User: The target is a PqqD family protein from Alphaproteobacteria, and the binder is an antibody Fv. Residues are numbered sequentially along each chain. Every structure and verdict discussed here is a model's computed view of the interface, not a lab measurement.
Target sequence: MVTIDTVLVRTDHCLVSEIDNELVMMDVQSGHYFTLDAIGNNIWNRLEQPVRVGDLCVILEQAYAAPLDVITADVLRLLDSMAGEGLVKVAA
Starting antibody, heavy and light variable chains: VH: EVQLVESGGGLVQPGGSLRLSCVASGLTSDRAGMSWVRQAPGKGLEWVSAIFPALGETYYSDSVKGRFTISRDSSMNTLYLQMDSLRVEDTAVYFCARNEPPPYGGIKRGSWLFEYWGQGTLVTVSS VL: QSVVTQPPSVSAAPGQKVTISCSGGSFLGDVASVSWYQQLPGTAPKLLIYDNNKRPSGIPDRFSGSKSGTSATLDITGLQTGDEADYYCGTFDSSKRTFVFGGGTKLTVL

Predicted starting complex, target first:
Amino acid sequence: MVTIDTVLVRTDHCLVSEIDNELVMMDVQSGHYFTLDAIGNNIWNRLEQPVRVGDLCVILEQAYAAPLDVITADVLRLLDSMAGEGLVKVAA
Amino acid sequence: EVQLVESGGGLVQPGGSLRLSCVASGLTSDRAGMSWVRQAPGKGLEWVSAIFPALGETYYSDSVKGRFTISRDSSMNTLYLQMDSLRVEDTAVYFCARNEPPPYGGIKRGSWLFEYWGQGTLVTVSS
Amino acid sequence: QSVVTQPPSVSAAPGQKVTISCSGGSFLGDVASVSWYQQLPGTAPKLLIYDNNKRPSGIPDRFSGSKSGTSATLDITGLQTGDEADYYCGTFDSSKRTFVFGGGTKLTVL
């Protein structure tokens, strides 16, 4: 379960292509194929280096001018899905 | 509803060439992967080649690599298989197949899988 | 070339259950998804199961799939004469970045 205190980083085993500010991805270990919308693309780019989820949510609040509690709920939901698919991992 | 129609099969001599076409209709996205799968008479399914246009990737089975070329036109509704240096072992019904692509937005899992299939076109390589 | 093994044939009476296995060494490991296809005589294949155990719309729940380790199974319950077909499993081969079908299983319903 991902929380606001979790430190995450994206995996390095995906082929990624950006089209119209969205991502199309293939995990070369599983052959699974994913799409991320513009917000998911932003999150993916910010996960190139380890980041604490709470800090990520503050950055996104500023970028999208949305209430922090709404941003946090949506980000946690997305990151749980990404973790379940093996696209992100807990950093030390 | 997605529909796939293959054409271009026929009789060809060993060493010859043939180009197969697959016309797709009812597409919901231009981002899905598409494949050719073949079946020799009385035999099982063999995956031949795939193209993933959004990723810019093409893949081939070892049995056809270097001899076959998969491509798609810029309108993204016609899939091709150029078959060169044909061998008797290439004799088969050739199907085109694809999956329904994930909807845009969010995280959605797609796979190497074949949700939609054409009816197939027969290629016979014989002297 | 990678080998994905299925029994060449299985048979059972109407109303009974049949299980078709699919095994393929290390590349059928924990990360790869298995899909299953039905091919009725003289027709194109049809997707029955994807992501190991999920059914597309229109596939009845008497078809079910599972995967454990390097092995997968397709279970067909309440067998009907219309289920007589060839059945194929398939999966991604990450080492070659290719797709591999099993050799196929002929189901006879008597």
First round: is light-chain S33D/R97S a favourable change for binding the target?

Advisor: Light-chain S33, in CDR-L1, hydrogen-bonds to target H32, and light-chain R97, in CDR-L3, rests against target V28. The prediction is unfavourable, so the starting design remains the running best. D33 keeps the bond to H32, but S97 has no steady contact, and heavy-chain L55 loses target L15. Serine is probably too short to replace arginine's contact with V28, though the two mutations came together and can't be judged apart.

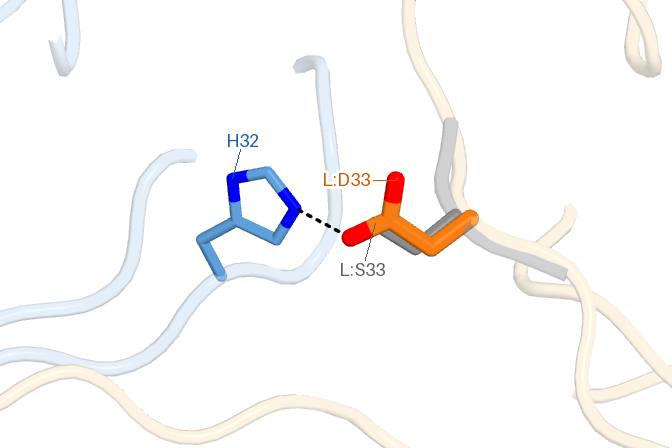
Light-chain S33D beside target H32, with the old side chain in gray, the new one in orange and the target in blue. Dashes in these pictures mark polar contacts in a single prediction; only those that persist from model to model count as bonds in the text.

User: Weaker or stronger: the binder with heavy-chain N99D/I107M?

Advisor: Both sit in CDR-H3. N99 has no steady contact, while I107 lies among target F34, L36, L78, M82 and L87. Stronger, by prediction, and both mutations are carried forward. D99 now hydrogen-bonds to target Y33, and M107 keeps all of isoleucine's contacts and adds S81. Nearby, the G33 backbone gains a bond to Y33, while the P103 backbone loses one to T35. Methionine's longer nonpolar chain likely suits this greasy patch, but the pair shares the credit.

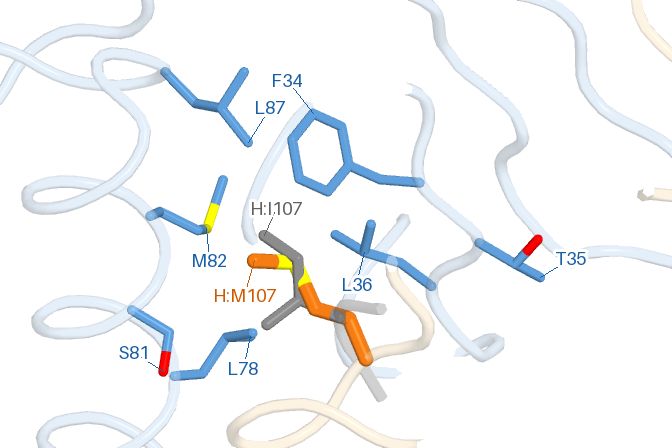
Heavy-chain I107M among target F34, T35, L36, L78, S81, M82 and L87.

User: What would you expect if heavy-chain Y59R and light-chain R97H were applied to the running best and tested against the target?

Advisor: Heavy-chain Y59, in CDR-H2, lightly touches target L15 and M26; light-chain R97 still rests against V28. Expect much weaker binding, according to the model, so neither mutation is kept. R59 retains only a slight touch on L15, and H97 only a slight one on V28. Heavy-chain P101 also loses Y33, and light-chain S94 loses Q29. A charged arginine is probably a poor match for nonpolar L15 and M26, but the drop can't be divided between the two changes.

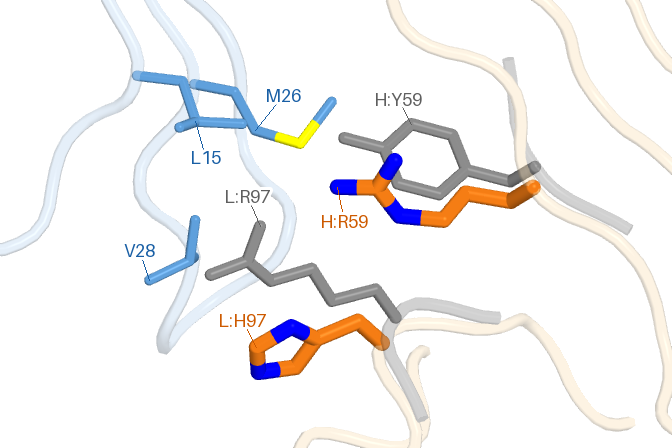
Heavy-chain Y59R and light-chain R97H near target L15, M26 and V28.

User: Would swapping the running best for the heavy-chain F52Y variant improve our hit against the target?

Advisor: F52, in CDR-H2, lies against target M26 and Y33. No: the prediction is a large setback, and F52 stays. Y52 holds the same two contacts, but two backbone hydrogen bonds disappear, G33 to Y33 and G105 to S81. The added hydroxyl may be unwelcome beside nonpolar M26, though the contacts don't fully account for so large a drop.

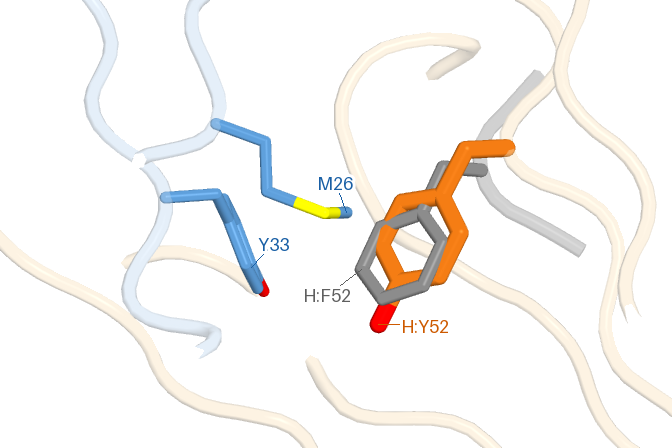
Heavy-chain F52Y against target M26 and Y33.

User: Is heavy-chain R31K/G105I a favourable change for binding the target?

Advisor: R31, in CDR-H1, forms a salt bridge with target E22, and the backbone of G105, in CDR-H3, hydrogen-bonds to S81. The model calls this strongly unfavourable, and the running best is unchanged. K31 lies against V24 and T35 instead, without the salt bridge. I105 only grazes R77 and loses the S81 bond, while neighbouring Y104 loses its contact and hydrogen bond with E85. Losing the charge pairing with E22 probably hurts, but G105I may matter as much.

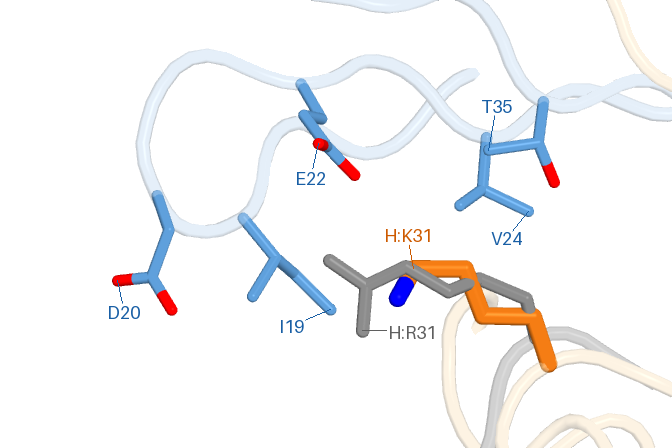
Heavy-chain R31K near target I19, D20, E22, V24 and T35.

User: Weaker or stronger: the binder with heavy-chain G110M?

Advisor: G110, in CDR-H3, pairs backbone to backbone with target Y33. Weaker, by prediction, so glycine stays. M110 keeps that pairing and even lays its side chain on Y33, and the G106 backbone gains hydrogen bonds to target D37. Against that, P101 loses Y33 and Y104 loses E85. The bulk of methionine may disturb the rest of the loop.

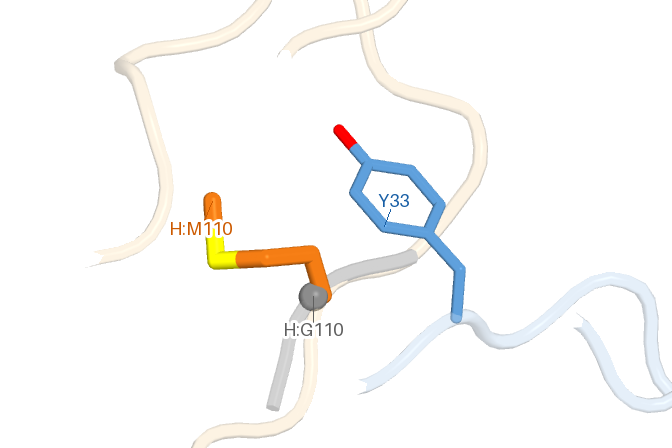
Heavy-chain G110M at target Y33.

User: What would you expect if heavy-chain R109G/G110S were applied to the running best and tested against the target?

Advisor: R109 has a salt bridge with target E85, a hydrogen bond to H32, and contact with F34. G110 supplies the backbone pairing with Y33. Expect weaker binding, the model suggests; neither mutation is carried forward. S110 keeps the pairing, but G109 merely brushes Y33 and F34, and D99 loses its bond to Y33. S111 gains a hydrogen bond to the backbone of G31. Glycine has no charged side chain to answer E85, a likely cost, though G110S came along with it.

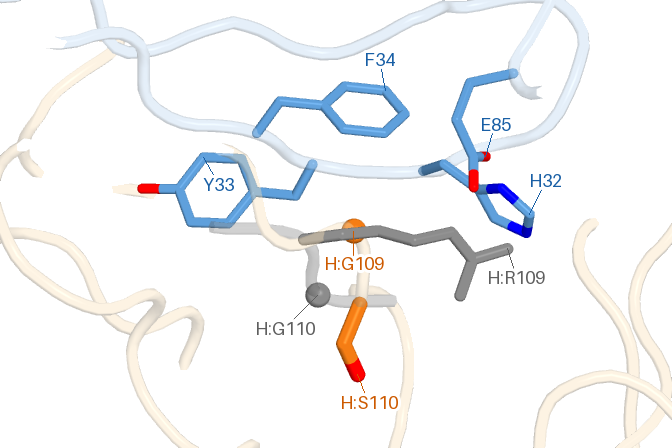
Heavy-chain R109G and G110S near target H32, Y33, F34 and E85.

User: Would swapping the running best for the heavy-chain S111G variant improve our hit?

Advisor: S111, late in CDR-H3, makes slight contact with target G31, H32 and Y33. No, the prediction is a setback, and serine stays. G111 touches only Y33, and slightly. D99 loses its hydrogen bond to Y33 and P101 its contact there, although L55 gains Y33 and P102 gains T35. Removing serine's small polar side chain probably gives up useful contact.

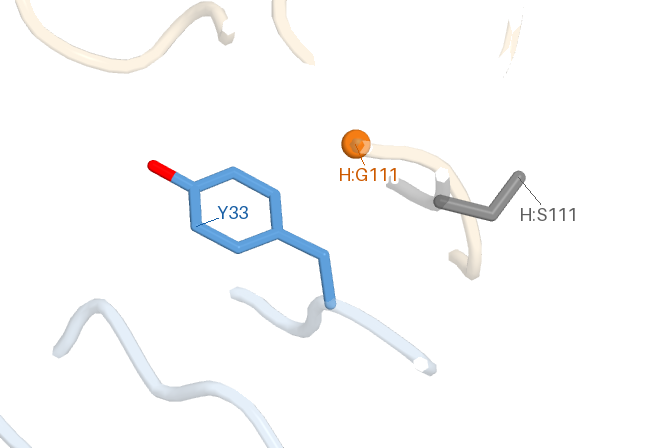
Heavy-chain S111G at target Y33, with the old binder laid onto the new pose.

User: Is light-chain V31Y a favourable change for binding the target?

Advisor: V31, in CDR-L1, rests against target Q29 and S30. The prediction is favourable, and V31Y joins the running best. Y31 touches the same two residues, so the contacts don't show where the gain comes from. Tyrosine's larger surface may help, but that is only a guess.

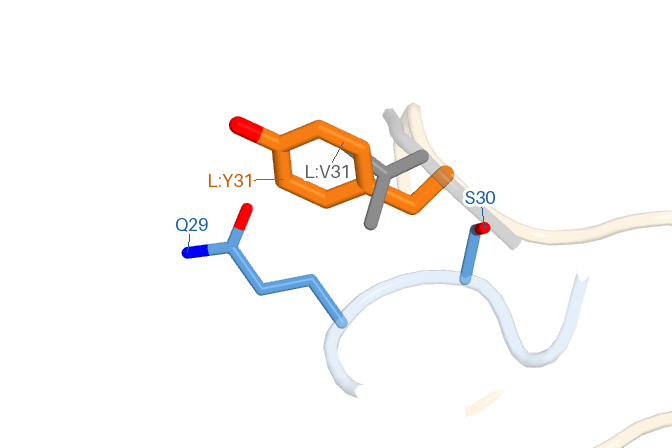
Light-chain V31Y beside target Q29 and S30.

User: Weaker or stronger: the binder with heavy-chain K108L and light-chain A32T?

Advisor: Heavy-chain K108, in CDR-H3, pairs backbone to backbone with target T35. Light-chain A32, in CDR-L1, has no steady contact. Stronger, by prediction, and both mutations are carried forward. L108 keeps the pairing and adds side-chain contact with T35, while T32 makes a slight touch on Q29. Leucine's nonpolar side chain may fit better against T35 than charged lysine, but the two changes weren't separated.

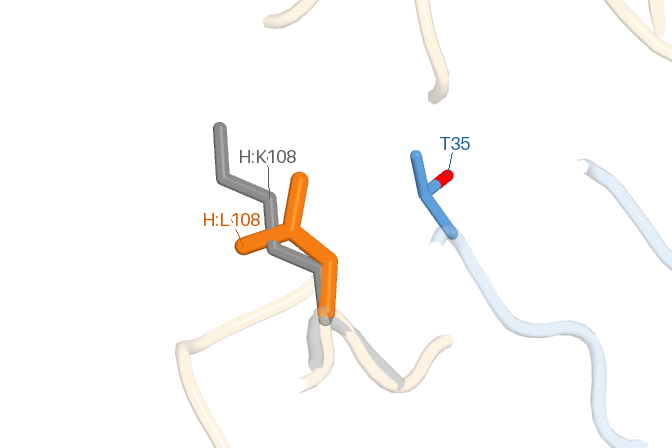
Heavy-chain K108L at target T35.

User: What would you expect if heavy-chain S111Y were applied to the running best and tested against the target?

Advisor: In this running best, S111 hydrogen-bonds to target H32. Expect much weaker binding, the model indicates, so serine stays. Y111 lies against H32, but neighbouring R109 loses both its hydrogen bond and its contact there. Light-chain S33 picks up a bond to H32. The large ring probably crowds R109 away from H32.

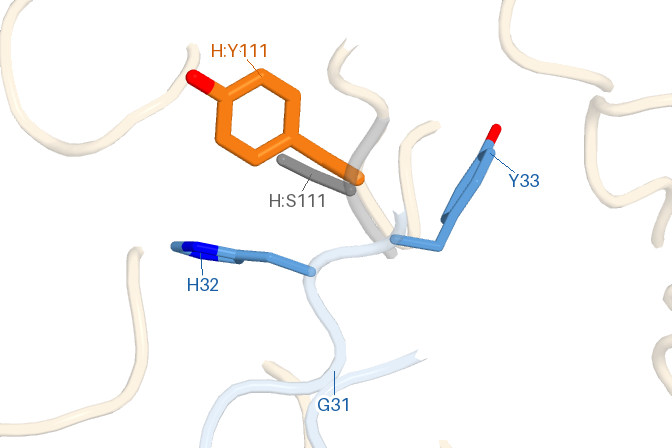
Heavy-chain S111Y near target G31, H32 and Y33.

User: Would swapping the running best for the variant with heavy-chain R31Q and light-chain F92N improve our hit?

Advisor: Heavy-chain R31 has its salt bridge with target E22 and also touches T35. Light-chain F92, in CDR-L3, covers Q29, S30 and G31. No, a large setback is predicted, and both originals stay. The model can't place either new side chain reliably. Glutamine has no charge to pair with E22 and asparagine has no ring to cover the loop, so both losses may contribute, in unknown shares.

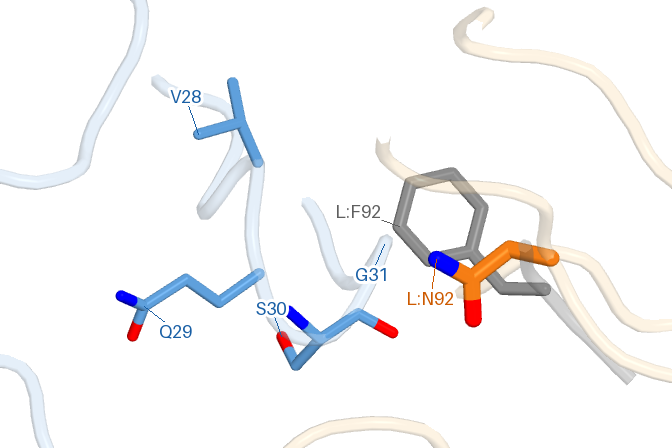
Light-chain F92N near target V28, Q29, S30 and G31.

User: Is heavy-chain M107V a favourable change for binding the target?

Advisor: M107 reaches target F34, L36, L78, S81, M82 and L87. The prediction is strongly unfavourable, and methionine stays. V107 keeps every contact except L87. Y104 also loses S81 and its hydrogen bond to E85, and P101 loses Y33. This mutation was made alone, so the drop belongs to it; valine is probably too short to fill the pocket.

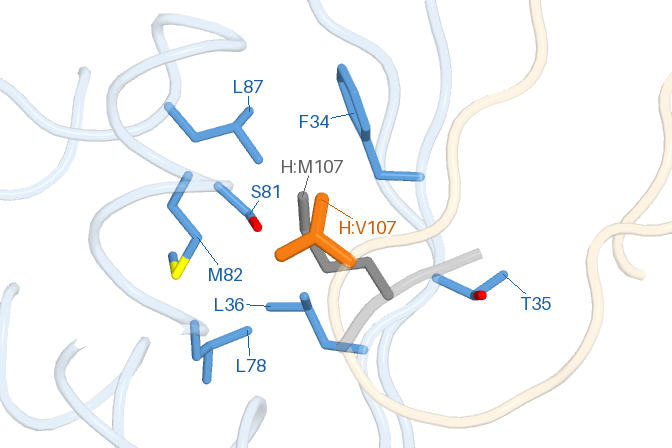
Heavy-chain M107V among target F34, T35, L36, L78, S81, M82 and L87.

User: Weaker or stronger: the binder with heavy-chain D99W and light-chain F92H?

Advisor: Heavy-chain D99 hydrogen-bonds to target Y33 and lies against it; light-chain F92 covers Q29, S30 and G31. Much weaker, by prediction, so neither mutation is kept. W99 has no steady contact, and H92 holds S30 and G31 but loses Q29. Y104 again loses S81 and its bond to E85. Tryptophan can't replace aspartate's small, charged group at Y33, which may be part of the cost, but F92H could be too.

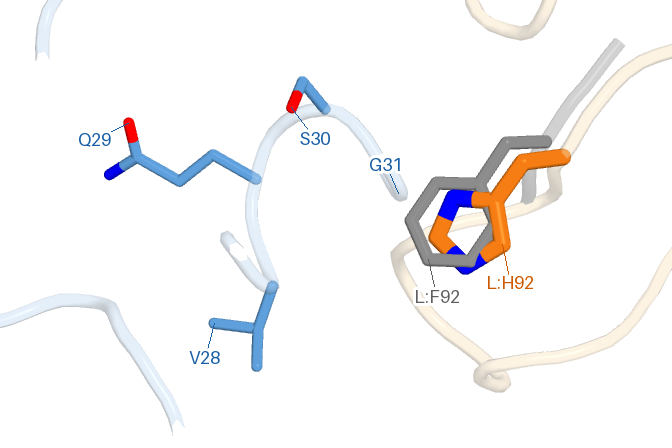
Light-chain F92H near target V28, Q29, S30 and G31.

User: What would you expect if heavy-chain A32G and light-chain Y31V were applied to the running best and tested against the target?

Advisor: Heavy-chain A32, in CDR-H1, just touches target Y33, and light-chain Y31 rests against Q29. Expect roughly unchanged binding, so the running best stands. G32 still just touches Y33, V31 meets Q29 and S30, and light-chain S33 gains a bond to H32. Either both changes matter little or they offset each other; the contacts don't say which.

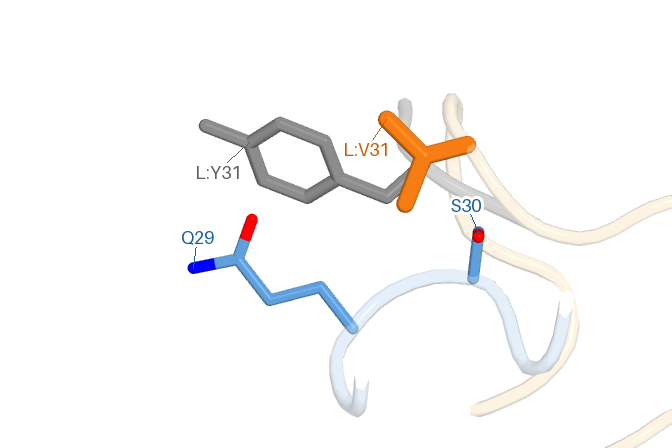
Light-chain Y31V beside target Q29 and S30.

User: Would swapping the running best for the light-chain S33T variant improve our hit?

Advisor: S33 only lightly touches target H32 here. No, the model sees a lateral change, and serine stays. T33 does hydrogen-bond to H32, yet the prediction doesn't move. Threonine keeps serine's hydroxyl, so the swap is probably a mild one.

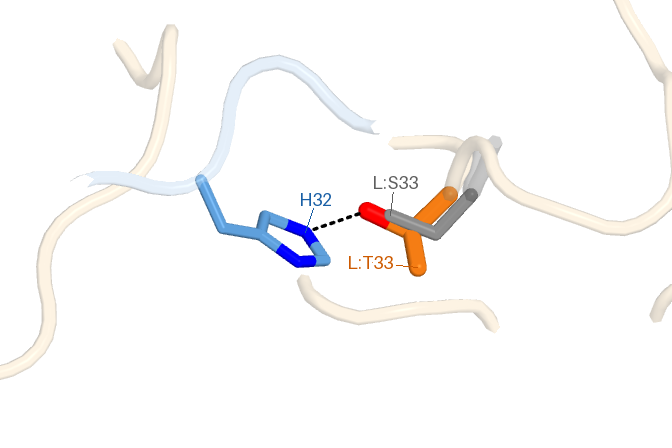
Light-chain S33T at target H32.

User: Which design is the overall best, and what does this target want from a binder?

Advisor: The best is the starting antibody with heavy-chain N99D, I107M and K108L and light-chain V31Y and A32T. It is predicted to be far better than the start.
Final antibody, heavy and light variable chains: VH: EVQLVESGGGLVQPGGSLRLSCVASGLTSDRAGMSWVRQAPGKGLEWVSAIFPALGETYYSDSVKGRFTISRDSSMNTLYLQMDSLRVEDTAVYFCARDEPPPYGGMLRGSWLFEYWGQGTLVTVSS VL: QSVVTQPPSVSAAPGQKVTISCSGGSFLGDYTSVSWYQQLPGTAPKLLIYDNNKRPSGIPDRFSGSKSGTSATLDITGLQTGDEADYYCGTFDSSKRTFVFGGGTKLTVL

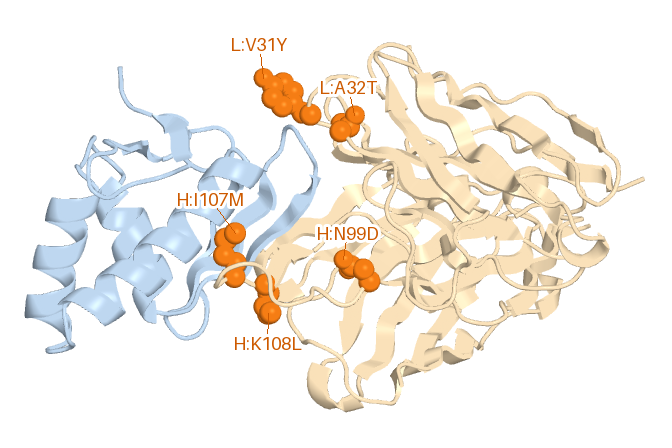
The whole final complex, target in pale blue and binder in pale orange, with the side chains that differ from the start as orange spheres.

The predictions favor a CDR-H3 that does most of the work. Heavy-chain position 107 wants a long, flexible nonpolar side chain for the patch formed by target F34, L36, L78, M82 and L87; methionine holds it, and valine alone costs a lot. Position 111 favors small, polar serine, since both glycine and tyrosine are predicted to weaken binding. Position 110 favors glycine over methionine.

Charge seems to matter at the edges. Arginine at heavy-chain 31 faces E22, and arginine at 109 faces E85 and H32. Replacing either went badly, though always alongside another mutation. Aspartate at 99, bonded to Y33, and leucine at 108, against T35, look useful with the same caution.

In CDR-H2, position 52 favors phenylalanine, and even tyrosine is a large predicted loss. Arginine at 59, near L15 and M26, is best avoided.

The light chain plays a supporting part. An aromatic ring at 92 over Q29, S30 and G31 looks worth keeping, and so does arginine at 97 beside V28, but neither was tested alone. Position 33 accepts serine or threonine. Position 31 is less settled: tyrosine helps when introduced, yet returning to valine alongside another change makes little difference.